Client: A helix in my target carries a tyrosine, with a phenylalanine on a nearby loop. What does that site want from a nanobody? The target is a peptidase S8/S53 domain-containing protein from Pseudomonadota.

Target: MSVTVGIVDGGFGRVPATALQAGASFVTDGEGHVRREPATGRTLPHGEAVAALVLAAEPSAGLIDARVASPDHQPTPRAVATAIDWCVGEGARVINLSLGLLEDRAVLRDACDRAIARGVVLVAAAPARGTPVFPAAYPGVLSVSGDARCAMGQWSLLNRETAGRALYGCCPAGPDDARGGASMATARFTGIVARLLARFPCAGRNGLAEYLAACANWRGREYKGIAEIVS

Starting nanobody: QVQLVESGGGLVRTGGSLRLSCAASGSISNILAMKWYRQAPGLQREWIATIPILSSANYASSVEGRFTGSRENEETVYLYLNNLEPEDTAVYYCEVLELNRKRRYWGQGTQVTVSS

Here is the predicted structure of the unmutated complex.
């Protein structure tokens, strides 16, 4: 059973056509209004890499191309929020957000809340250190940073010492061992989540969290061994 | 009702090897992982390995490098015990981690005895 993954990024066009389920661009005009446009034009290398890593982790995934960045435009909170709502309406079960905005804006927070209320899993990039970024810092969003301990297919359960810091870690390498950081780790973790939801389509948030905690390959930033988790 | 059967234990010399099996049966749905524990006489049961359905196995530091888990299918896993030492003498137990599980279930275990 396949799972539909929304990718909110700079676009992708190199994945097999059979994987693409829908596409659109979300452009903010000079007055702050967001227009939905066809997903055409040049894609960004970042968006191509993200899509490739999601499919590498879960080849059966169906992808939604929700473009919020291009060579001419940077993502805005309204464009990201509109893209999230659109992905939900197109049937995304998981949405990859390999981005982090510095300001907490109600429009973005509300879009995340709506998606979560409908049972959609949001996976967002977060720095390992520093100030919170959004949407990773919102409650209910699965926040991911790079963790060099993680091999392909592995993840870590990081210490929850501070709100807005990454809850999970994953391999940060790009598609060809190119440097990628939190964005690439996020894409890989999205694929792990998609694979889990393909196997357990009726898993709720608690079931997902249960697996991710129980089966993590690494725990904490400085922890060398695995303590008994279920006792 | 979940039922777990551990097998493959026995008596081996120091340095020897064994393969343990765990088979889960009954009304099991949505197995997330199968886990191995052991309990030496007079000690508390300790976790030694987790074999997830969708990812690579994890091991306690005391057995890492010597023990290897593998999965035959969704209900059956193995634990290969290599380079066994007398300290590995214990009853070995399997547990299934089931999605939304409310209770822990253990089989009767399988005895591993390592002699000098």

Consultant: Those are the target's Tyr211 and Phe200, numbering each chain sequentially rather than by an antibody scheme. All structures and binding outcomes here are computational estimates, not measurements.

Client: Should the first step, S55L+L97S in the nanobody, be considered a gain-of-binding variant?

Consultant: No, it loses much of its predicted binding. Ser55 in CDR2 rests against the target's Trp155 and hydrogen-bonds to Tyr211, while Leu97 in CDR3 only grazes the target. The variant has no reliable pose. Leucine's inability to make that side-chain bond may matter, but either replacement could be responsible.

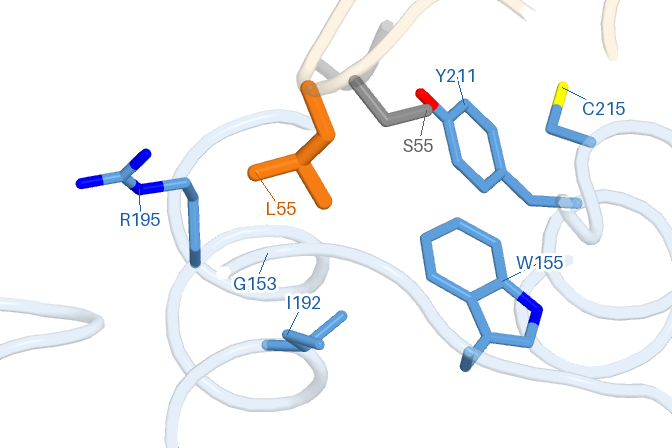
S55L near target Trp155, Arg195 and Tyr211, with the old side chain gray, the new one orange and target residues blue. In every panel, a dashed line is a polar contact in that particular model; the text goes by what most predictions agree on, which may be fewer bonds.

Client: Should I expect R101N+R104Q to leave binding intact, or change it?

Consultant: Leave it about intact, by prediction. In CDR3, position 101 skims the target's Glu210 either way. Gln104 gives up arginine's contact with target Val230, and framework contacts with target Glu228 disappear, suggesting that these are dispensable. The starting design remains the running best.

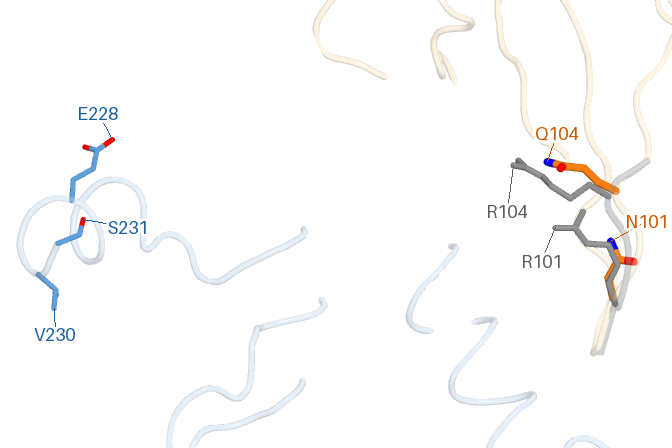
R101N+R104Q, with target Glu228, Val230 and Ser231.

Client: Choose one label for N100Y: beneficial, detrimental, or neutral.

Consultant: Neutral, as modelled. This CDR3 residue hydrogen-bonds to the target's Glu210 through its backbone, which tyrosine preserves. Added packing against target Gly207 brings no clear benefit, so the replacement is dropped.

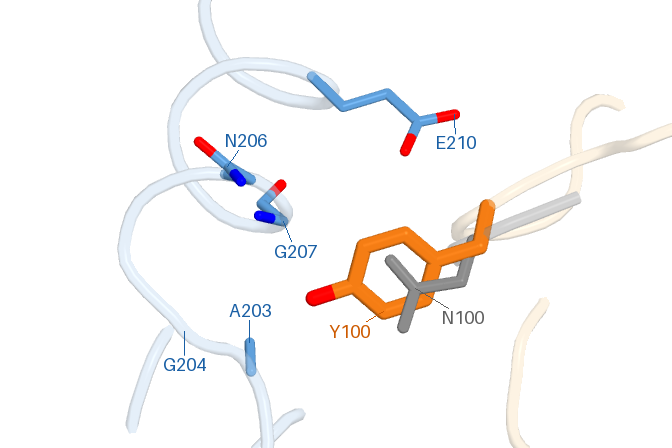
N100Y beside target Ala203, Gly207 and Glu210.

Client: Does binding get worse or better with E98D?

Consultant: Worse, the prediction says. Glu98 in CDR3 only brushes the target's Glu210, and the shorter aspartate makes no lasting contact. The binder also loses Asn100's backbone bond to Glu210 and framework contacts with target Glu228, so the harm may be indirect.

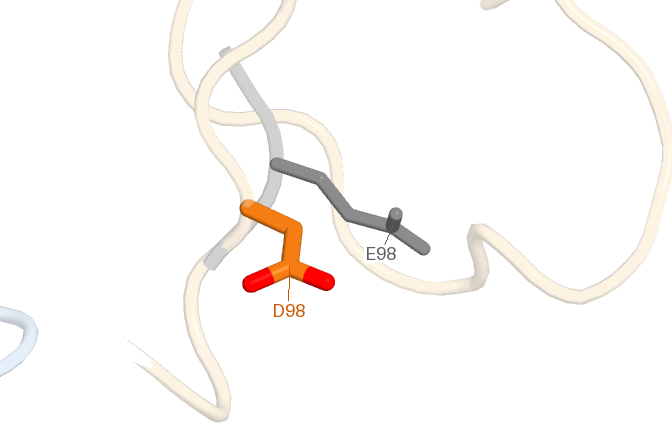
E98D, with no target residue close enough to draw.

Client: Is L54N a gain-of-binding variant?

Consultant: No, predicted binding falls sharply. Leu54 in CDR2 lies against the target's Arg195, Leu196 and Arg199, with its backbone bonded to Tyr211. Asparagine yields no dependable pose. Arginine stems offer nonpolar surface, as leucine does, and a polar amide probably covers it poorly.

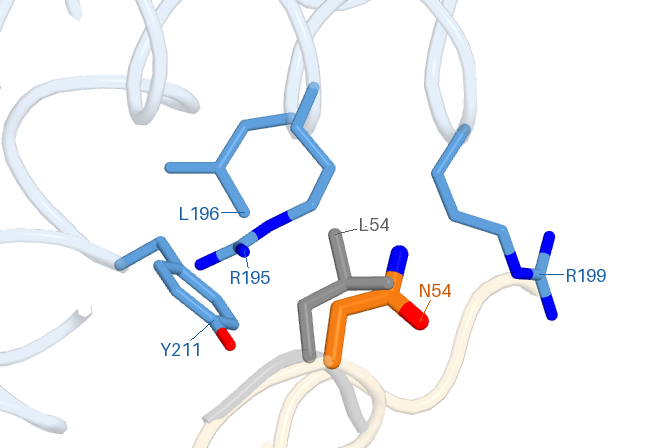
L54N among target Arg195, Leu196, Arg199 and Tyr211.

Client: Would L99D leave binding intact, or change it?

Consultant: Change it, much for the worse in the model. Leu99 in CDR3 covers the target's Ala203 and Gly207, and with aspartate the binder cannot be placed confidently. Those small residues probably offer nothing to offset burying a charge.

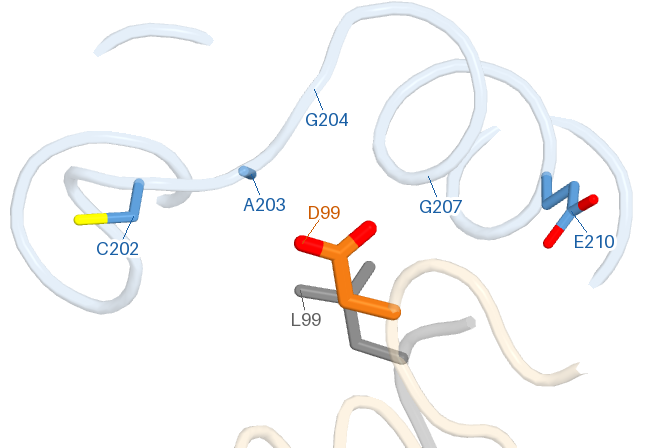
L99D facing target Ala203, Gly207 and Glu210.

Client: Which label fits A33M+S55L: beneficial, detrimental, or neutral?

Consultant: Detrimental, with a large predicted loss. Ala33 in CDR1 hardly reaches the target's Cys215, and no trustworthy pose emerges for the variant. Removing Ser55's hydroxyl, the partner of target Tyr211, is again a suspect, though methionine's bulk could also contribute.

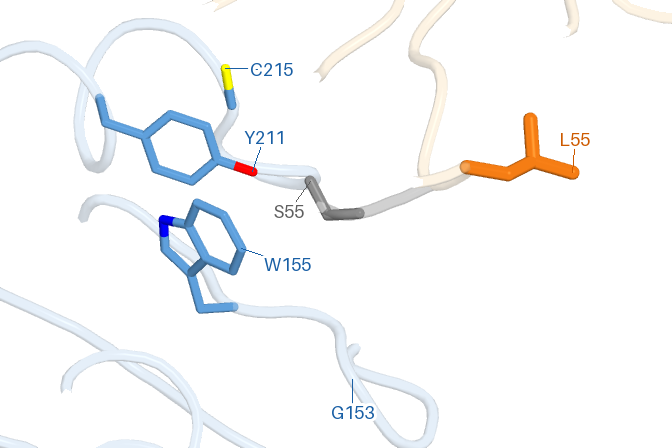
S55L laid onto the earlier design's pose, near target Trp155, Tyr211 and Cys215.

Client: Can you tell me whether binding gets worse or better with L32R?

Consultant: Far worse, as computed. Leu32 in CDR1 nestles against the target's Phe200, Glu210 and Tyr211. Arginine could in principle pair with the glutamate, yet it gives no convincing pose. Its charge may be ill suited to the aromatic surroundings.

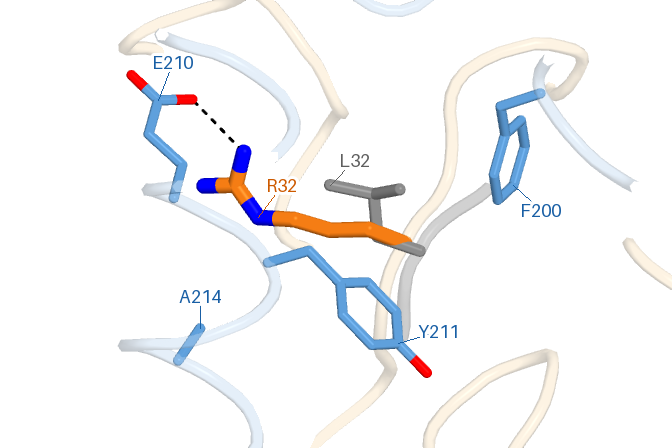
L32R beside target Phe200, Glu210 and Tyr211.

Client: Should I count I53V+E98Y as a gain of binding?

Consultant: Yes, it gains predicted binding and becomes the running best. Val53 in CDR2 meets the target's Phe200 as isoleucine does, and Tyr98, like glutamate, only grazes target Glu210. These contacts don't explain the gain, and neither replacement can take the credit alone.

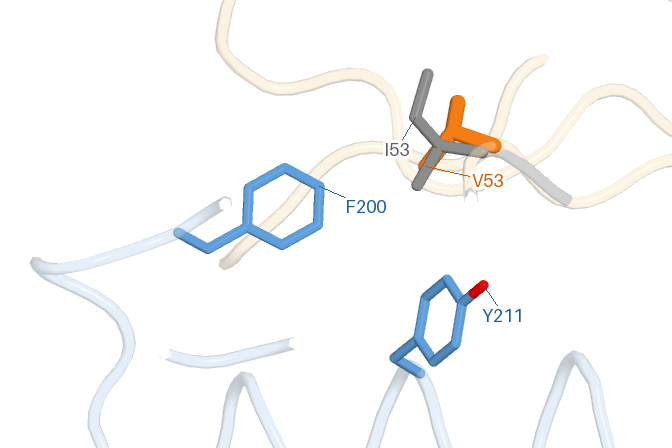
I53V next to target Phe200 and Tyr211.

Client: Should I expect adding L32Y to preserve binding, or change it?

Consultant: Change it for the better, by prediction, so it joins the running best. Tyr32 keeps leucine's partners, reaches the target's Ala214 and Cys215, and hydrogen-bonds to Glu210. The ring probably extends the packing while its hydroxyl suits the carboxylate. Elsewhere, the binder's Leu54 reaches target Phe200, and its Asn100 bonds to the target backbone at Ala203 and Gly207, although some framework contacts disappear.

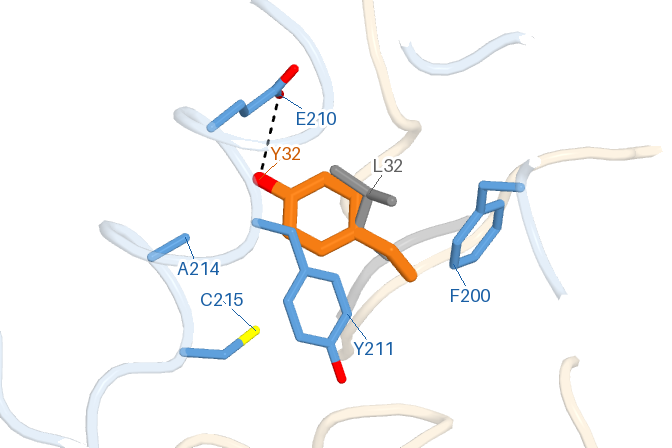
L32Y with target Phe200, Glu210, Tyr211, Ala214 and Cys215.

Client: Is P52V beneficial, detrimental, or neutral?

Consultant: Strongly detrimental in the model. Pro52 in CDR2 sits against the target's Cys215. Valine also touches target Tyr211, but the pose shifts. Despite new contacts elsewhere, the binder's Tyr32 stops packing against Glu210, and Leu54 loses Phe200 and its backbone bond to Tyr211. Proline's rigidity may hold the loop in register.

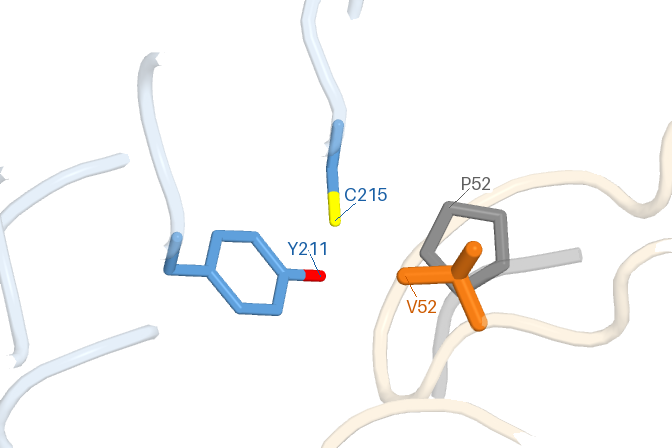
P52V beside target Tyr211 and Cys215.

Client: Does N30F make binding worse or better?

Consultant: Much worse, by prediction. Asn30 in CDR1 scarcely meets the target's Phe200. Phenylalanine packs against it, but the binder's Val53 loses that contact, and Asn100 loses its bonds to target Ala203 and Gly207. The new ring may compete for an occupied surface.

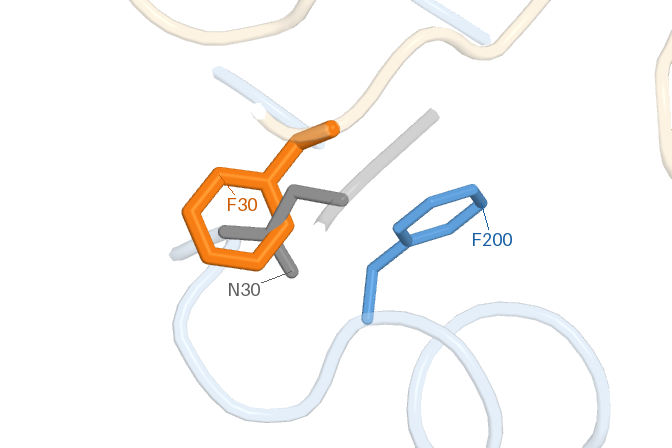
N30F next to target Phe200.

Client: Should S55D be considered a gain-of-binding variant?

Consultant: No, predicted binding is about the same, so serine stays. Aspartate keeps the contact with target Trp155 and the hydrogen bond to Tyr211, and adds a salt bridge to Arg195. The cost of stripping water from the charge, or the binder's lost Asn58 packing against target Asn217, may cancel the benefit.

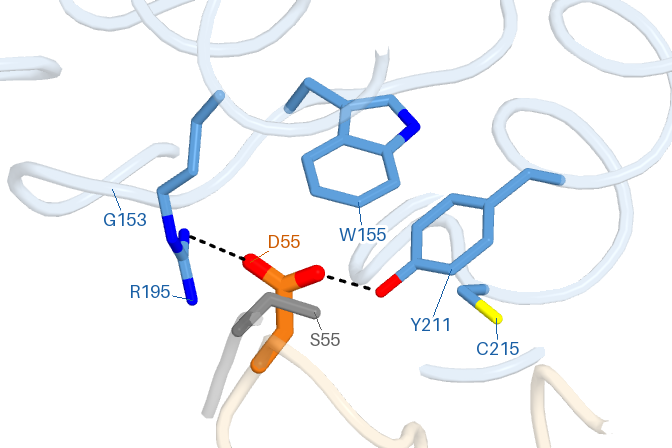
S55D among target Trp155, Arg195 and Tyr211.

Client: Will N100L leave binding intact, or change it?

Consultant: Change it, for the better as modelled, and it is kept. Leucine retains the backbone bond to the target's Glu210 and trades asparagine's side-chain bonds for packing against Ala203, Asn206 and Gly207. Shape may matter as well as hydrophobicity, since tyrosine is neutral here, albeit in an earlier design.

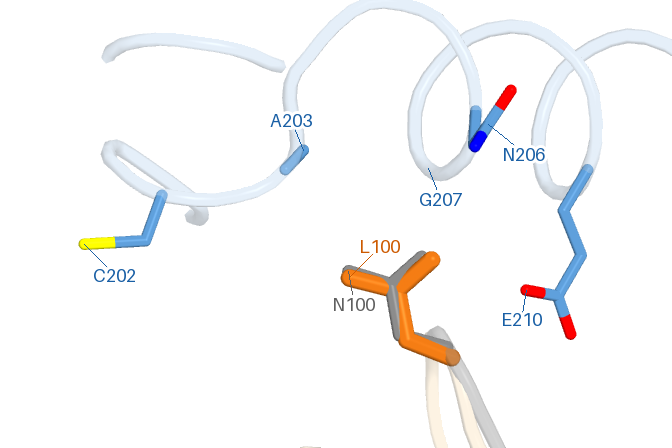
N100L against target Ala203, Asn206, Gly207 and Glu210.

Client: Which design is best overall?

Consultant: The one carrying L32Y+I53V+E98Y+N100L. It has a confidently modelled interface and is predicted to bind far better than the start.

Final nanobody: QVQLVESGGGLVRTGGSLRLSCAASGSISNIYAMKWYRQAPGLQREWIATIPVLSSANYASSVEGRFTGSRENEETVYLYLNNLEPEDTAVYYCEVLYLLRKRRYWGQGTQVTVSS

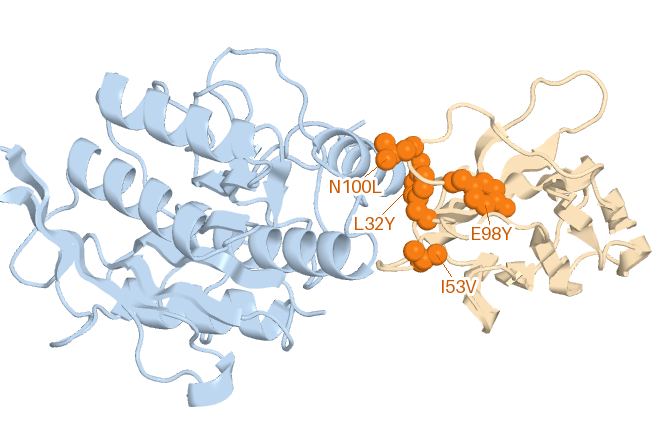
The final complex, with the target pale blue, the binder pale orange and side chains that differ from the start as orange spheres.

Client: So what does this target want from a binder?

Consultant: The predictions favor close packing around its Phe200 and Tyr211. On the binder, that means tyrosine at 32, proline at 52, a compact hydrophobic residue at 53 and leucine at 54. Leucines at 99 and 100 cover the target's Ala203 and Gly207. Position 55 appears to suit a small hydrogen-bonding partner for Tyr211. The binder's Ser56, Asn58 and Glu74 add polar contacts, though their importance is untested.

The predictions argue against arginine at 32, asparagine at 54, aspartate at 98 or 99, valine at 52, phenylalanine at 30 and possibly leucine at 55. Weigh any new contact against the ones it displaces.